Scientist: The target is a ribosomal L7Ae/L30e/S12e/Gadd45 family protein from Candidatus Naiadarchaeales: MAKKEIGIDLEIRKAMKAKKIVFGKKQTEKALKQGKAKTIILSKACYYKDLVNSYAKLSGAEVVNYDGGPFKLATTCERKHAVNSITILK

The starting nanobody, numbered sequentially rather than by an antibody scheme, is: QVQLVESGGGLVQAGDSLRLSCAASGRTDSLTIMGWFRQAPGKERERVASIWLDPGATDYADSVKGRFTISRDNAKRTLYLQMNTLKPEDTAVYYCAALDIDYNTYWGQGTQVTVSS

Backbone model:
């Protein structure tokens, strides 16, 4: 639980360095439909969780529920604006 | 509404090939992704393969990569699973699944595949 949260922050930072990360609903949908989505990380307040969970179930993408809201996720991603979701690309 | 009907299951020996079909009927124009799942006795249902109907991207579980191929016909009403080099571990009920644009999930009744050693 706490160790798992530490690990996900590291995965996010690795993906940022590799430039294999996209943000938000539209880019997540695009990545899913192109088969490029490896891991989708959802903030607590993400309003499109059902969409992501439904697509990931059939497509095989991993879904992680972030223990934090959109502003906490934005801080981890070094972004100014709220981040509802991020997608780590294959 | 979408109805899914699987066929092509049976009893085969290890190393054999088998092709499953899934006929889709009803409001199939709203479907976005289709796939095959399987469930062995006493185990959870697991994803085997999936295909996005547009643009056609596929994905496979690691246990079947290189042996199984998901595809669909030109009319896009039938989904196939070509299963080559079958192993006893592939024994399961195989289910066709589909998701529509409103995120409704549809399941077939399943077809039994039994692979004997």
């Amino acid at each position: 639980m706490a160790k798992k949260e530490i690990g996900i922050d590291l995965e996010i930072r690795k993906a940022m360095k590799a430039k294999k990360i996209v943000f938000g609903k539209k880019q997540t949908e695009k990545a899913l439909k192109q088969g490029k989505a490896k891991t989708i990380i959802l903030s607590k307040a993400c309003y499109y969780k059902d969409l992501v969970n439904s697509y990931a179930k059939l497509s095989g993408a991993e879904v992680v529920n972030y223990d934090g809201g959109p502003f906490k996720l934005a801080t981890t991603c070094e972004r100014k604006h709220a981040v509802n979701s991020i997608t780590i690309l294959k | 509404q979408v109805q899914l009907v699987e066929s092509g299951g049976g009893l085969v020996q290890a190393g054999d090939s088998l092709r499953l079909s899934c006929a889709a009927s009803g409001r199939t124009d709203s479907l976005t992704i289709m796939g095959w799942f399987r469930q062995a006795p006493g185990k959870e249902r697991e994803r085997v393969a999936s295909i996005w109907l547009d643009p056609g991207a596929t994905d496979y579980a690691d246990s079947v990569k290189g042996r199984f191929t998901i595809s669909r016909d030109n009319a896009k009403r039938t989904l196939y699973l070509q299963m080559n080099t079958l192993k006893p571990e592939d024994t399961a009920v195989y289910y066709c699944a589909a998701l529509d644009i409103d995120y409704n999930t549809y399941w077939g009744q399943g077809t039994q595949v039994t692979v004997s050693s």

Colleague: The structures are predictions, and every statement about binding is inferred from them, not measured.

Scientist: What happens with L to F at position 99? That CDR3 leucine rests against the target's helical residues S54 and Y55.

Colleague: The variant is a much poorer predicted binder than the start, with no reliable pose. Phenylalanine is also hydrophobic, but its rigid ring may not fit the space leucine occupies.

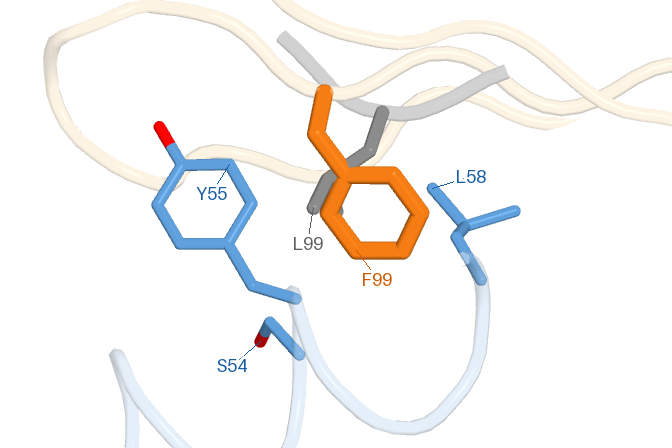
L to F at position 99 beside target S54, Y55 and L58, with the old side chain gray, the new one orange and target residues blue. Throughout, dashed lines are the polar contacts of just the one model drawn; the text follows the consensus of the predictions, so the two can differ.

Scientist: And W to Q at 52 with Y to H at 103? In CDR2, W52 hydrogen-bonds to the target's L32 backbone and packs against L32, K33, Y55 and S59. In CDR3, Y103 touches target L51 and Y55.

Colleague: That gives a poorer predicted binder. Q52 keeps the backbone bond, touches target G35 and hydrogen-bonds to Y55, while H103 retains only L51. Lost aromatic packing may be the cost, though either mutation could be responsible.

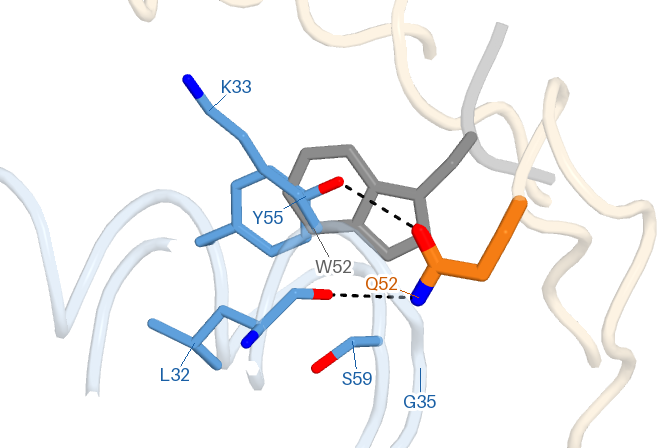
W to Q at position 52, with target L32, K33, G35, Y55 and S59.

Scientist: What about W to Y at 52, plus A to Y at 97? The tryptophan has those same contacts, and CDR3's A97 only grazes target L58.

Colleague: The pair makes a much poorer predicted binder, without a trustworthy pose. Tyrosine at 97 could crowd L58, but position 52 also changes, so the cause is uncertain.

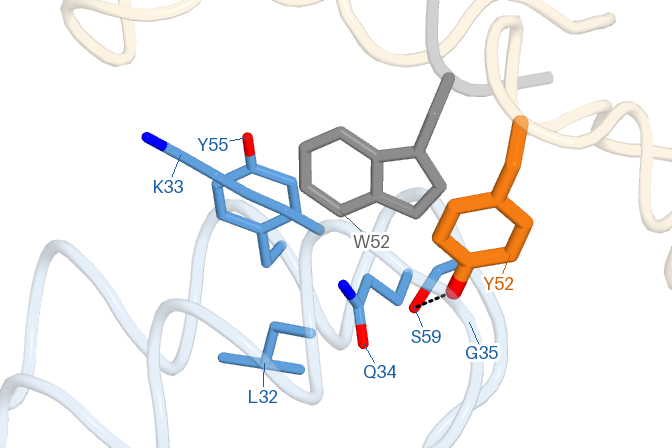
W to Y at position 52, with target L32 through G35, Y55 and S59.

Scientist: Suppose we take Y to Q at 103 alone, replacing the ring against target L51 and Y55.

Colleague: This is a better predicted binder and becomes the running best. Q103 packs against target L51 and S54. A slim, flexible polar side chain may suit this stretch of helix better than a ring.

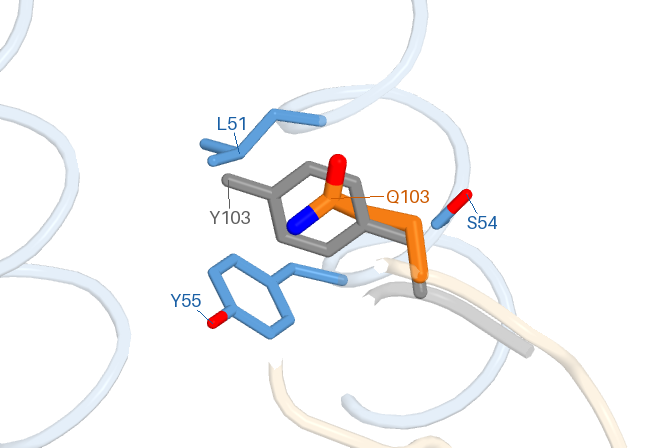
Y to Q at position 103, with target L51, S54 and Y55.

Scientist: With Q103 in place, how about I to Y at 33? This CDR1 isoleucine contacts target L58 and S59.

Colleague: It is a much poorer predicted binder, and no dependable pose emerges. The end of the target helix probably leaves too little room for tyrosine.

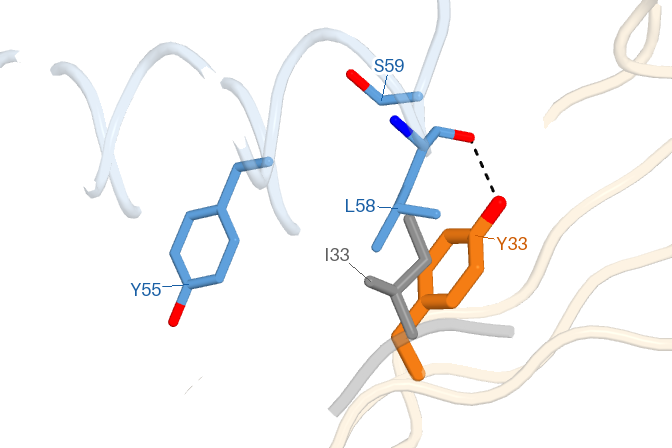
I to Y at position 33, with target Y55, L58 and S59.

Scientist: What if A to G at 97 accompanies L to F at 99? The alanine brushes target L58, and the leucine meets S54 and Y55.

Colleague: Again we get a much poorer predicted binder with no reliable pose. Removing the nearby methyl group does not rescue F99, and glycine's own effect stays unknown.

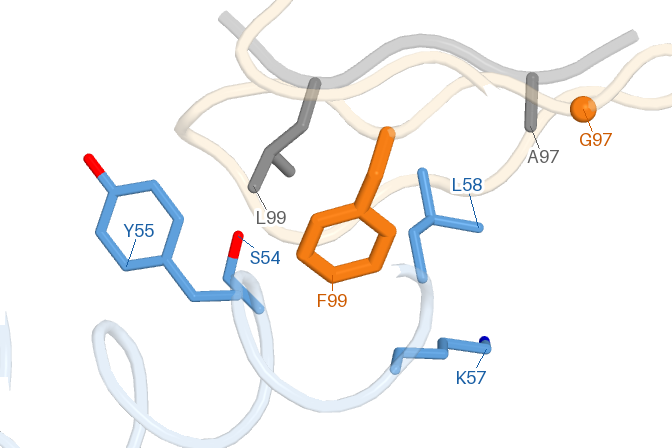
L to F at position 99 and A to G at 97, with target S54, Y55, K57 and L58.

Scientist: Take D to Y at 59 and L to A at 99. CDR2's D59 forms a salt bridge with target K90, and L99 lies against target S54 and Y55.

Colleague: The result is a much poorer predicted binder. Y59 touches target S59 and G60 but loses the salt bridge, and A99 scarcely reaches target S54 and L58. Giving up a charge pair and hydrophobic packing together likely explains the drop.

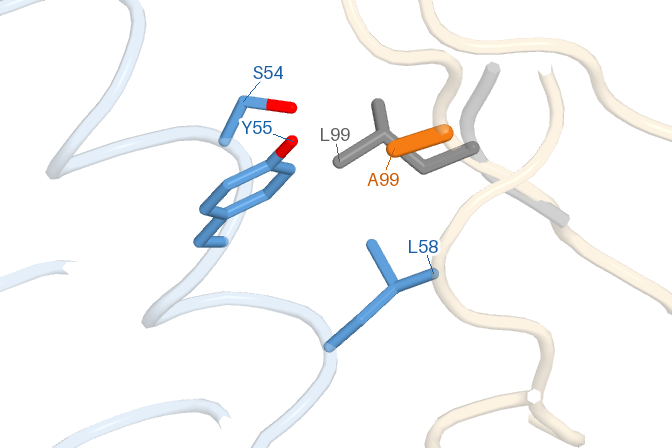
L to A at position 99, with target S54, Y55 and L58.

Scientist: How do S to D at 50 and A to E at 57 fare? Both are in CDR2, where S50 hydrogen-bonds to the target's L58 backbone and A57 skims target K33, Q34 and G35.

Colleague: They yield a much poorer predicted binder whose pose is unresolved. Serine can donate a hydrogen bond to a backbone carbonyl, whereas charged aspartate cannot. That is a plausible cause, though E57 may contribute.

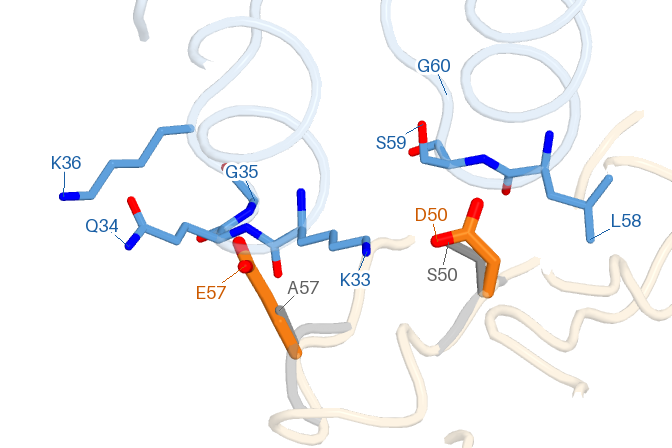
S to D at position 50 and A to E at 57, with target K33 through K36 and L58 through G60.

Scientist: And W to F at 52 with L to A at 99? W52 bonds to the target's L32 backbone amid its packing contacts, and L99 covers target S54 and Y55.

Colleague: This variant is a poorer predicted binder. F52 still packs against target L32, K33, Y55 and S59 but cannot make the hydrogen bond. A99 again hardly touches the helix, which may be the greater loss.

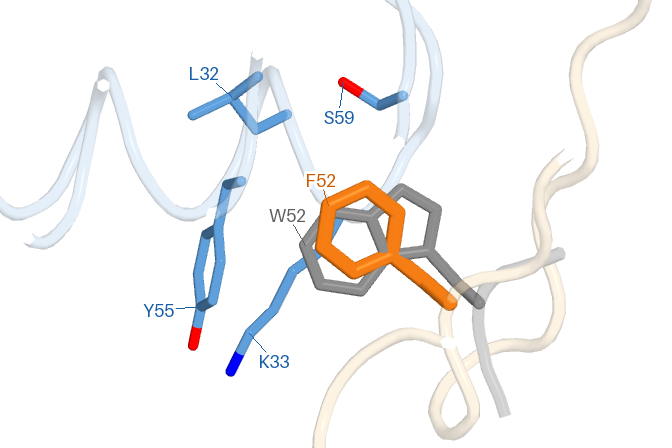
W to F at position 52, with target L32, K33, Y55 and S59.

Scientist: What about T to V at 32 with W to F at 52? CDR1's T32 only brushes target Y55, while W52 has its bond to target L32 and the surrounding packing.

Colleague: Together they make a better predicted binder, the new running best. F52 now lies against target K33, Q34, G35 and S59, and Q103 gains packing and a hydrogen bond with Y55. V32 makes only glancing contact. The interface may settle more favorably, though neither mutation earns the credit alone. Evidently tryptophan's backbone bond is dispensable here.

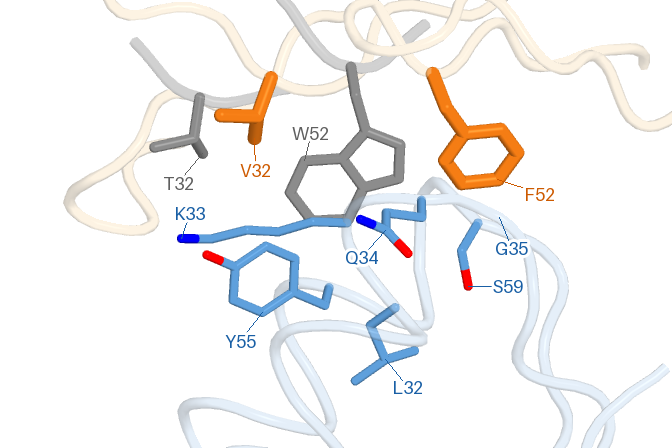
W to F at position 52 and T to V at 32, with target L32 through G35, Y55 and S59.

Scientist: Building on that, what of A to M at 97 and L to V at 99? A97 is just within reach of target L58, and L99 sits on the same helix.

Colleague: That is a much poorer predicted binder. M97 packs against target L58 and V99 against Y55, but F52 leaves Q34 and G35, and Q103 loses its hydrogen bond. Redistributing bulk seems to disturb contacts farther away.

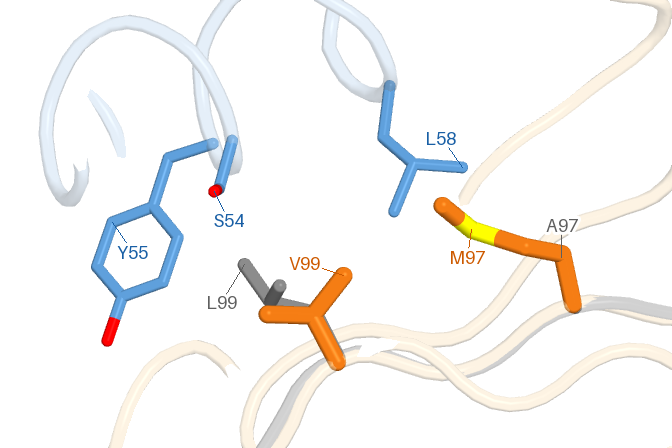
L to V at position 99 and A to M at 97, with target S54, Y55 and L58.

Scientist: And A to R at 57, where the alanine lightly touches target Q34?

Colleague: It is about as good a predicted binder, so the running best keeps alanine. R57 hydrogen-bonds to the target's Q34 backbone and packs against G35 and K36. Repulsion from that positively charged lysine may cancel the gain.

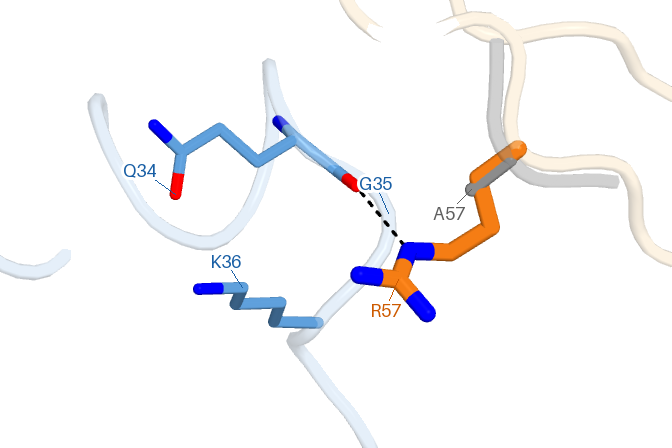
A to R at position 57, with target Q34, G35 and K36.

Scientist: Consider G to Y at the binder's position 35, in CDR1, with A to E at 97. Both original residues only graze target L58.

Colleague: A much poorer predicted binder results, with no credible pose. These small residues may leave room for L58, which a ring could crowd and a charge would suit badly.

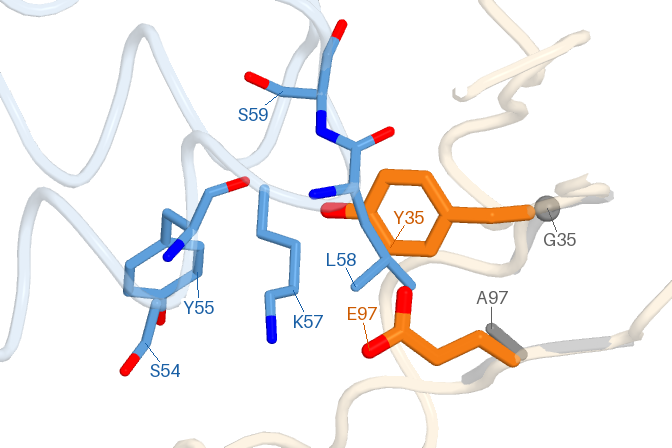
G to Y at position 35 and A to E at 97, with target S54, Y55 and K57 through S59.

Scientist: What about D to E at 54 and P to T at 55, in CDR2? D54 skims target K33 and Q34, and P55 rests against Q34.

Colleague: This variant is a better predicted binder and takes over as the running best. E54 hydrogen-bonds to target Q34, while T55 keeps the packing and bonds to Q34's backbone. Glutamate's extra reach and threonine's donor groups, which proline lacks, probably help, though their shares are unknown.

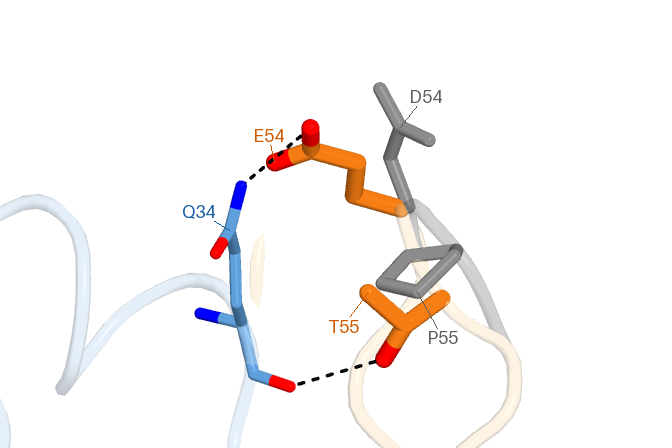
P to T at position 55 and D to E at 54, with target Q34.

Scientist: From there, how about I to M at 33 and L to Y at 99? I33 now touches target L58, and L99 meets S54, Y55 and L58.

Colleague: We get a much poorer predicted binder. M33 spreads over target Y55, L58 and S59, and Y99 adds a hydrogen bond to S54. However, Q103 loses its S54 packing and its bond to Y55, so the new contacts may come at the expense of more useful ones.

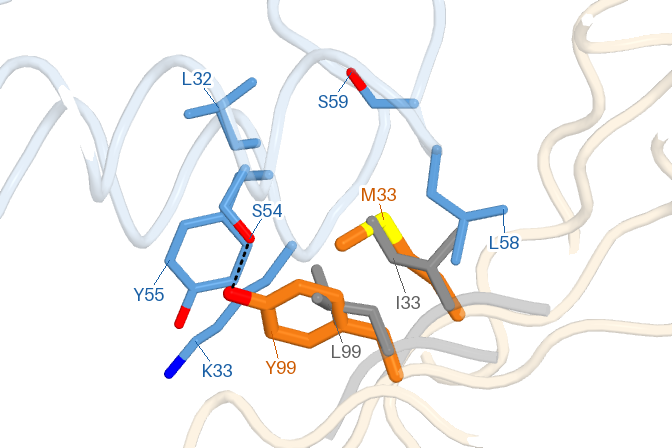
L to Y at position 99 and I to M at 33, with target L32, K33, S54, Y55, L58 and S59.

Scientist: And I to G at 33 with S to D at 50? I33 packs against target L58, and S50 bonds to its backbone.

Colleague: The outcome is a much poorer predicted binder, in a different pose. D50 lies against target G69, P70 and F71 and bonds to F71's backbone, while G33 hardly touches anything. Removing both holds on L58 likely undoes the original arrangement.

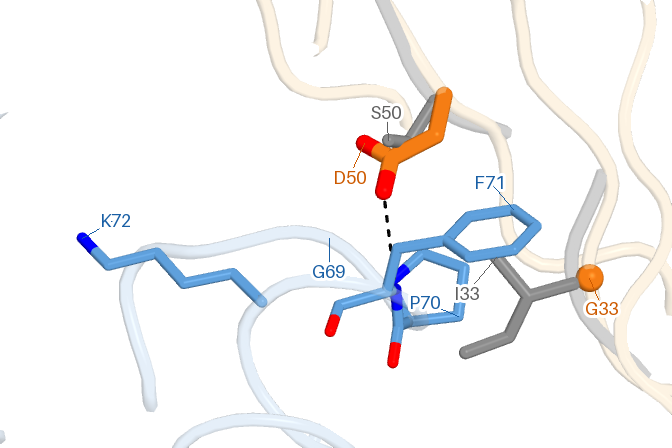
S to D at position 50 and I to G at 33, with target G69, P70, F71 and K72.

Scientist: Which design is best overall?

Colleague: The one carrying V32, F52, E54, T55 and Q103. It is a much better predicted binder than the start, with a confidently modelled interface: QVQLVESGGGLVQAGDSLRLSCAASGRTDSLVIMGWFRQAPGKERERVASIFLETGATDYADSVKGRFTISRDNAKRTLYLQMNTLKPEDTAVYYCAALDIDQNTYWGQGTQVTVSS

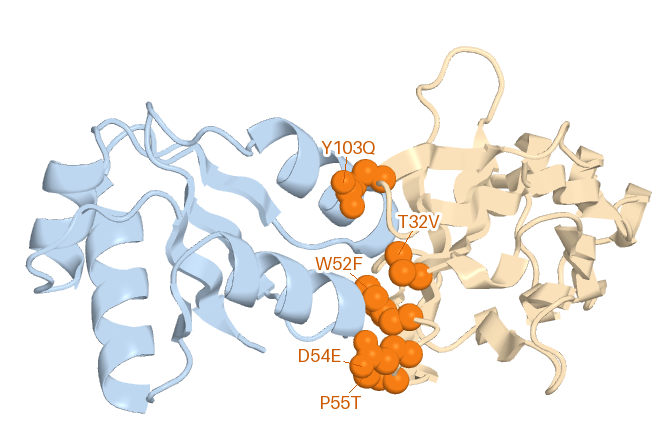
The final complex, with the target pale blue, the binder pale orange and side chains that differ from the start as orange spheres.

Scientist: So what does this target want from a binder?

Colleague: The predictions favor a close fit around the target helix running from L51 to S59. Its L58 is surrounded by the binder's I33, L99 and framework F37 and R47, with S50 bonding to its backbone. They favor leucine at 99, small residues at 35 and 97, and glutamine at 103 to engage target Y55.

Around target Q34, they favor phenylalanine at 52, alongside valine at 32, and hydrogen-bonding side chains at 54 and 55. The binder's D59 keeps its charge pair with target K90.

They disfavor rings at 33 and 99. Variants that shrink 99, enlarge 35 or 97, or put aspartate at 50 also fare worse, though always with a second mutation. Extra contacts alone do not ensure a better predicted binder, especially beside a like charge or when existing bonds are lost.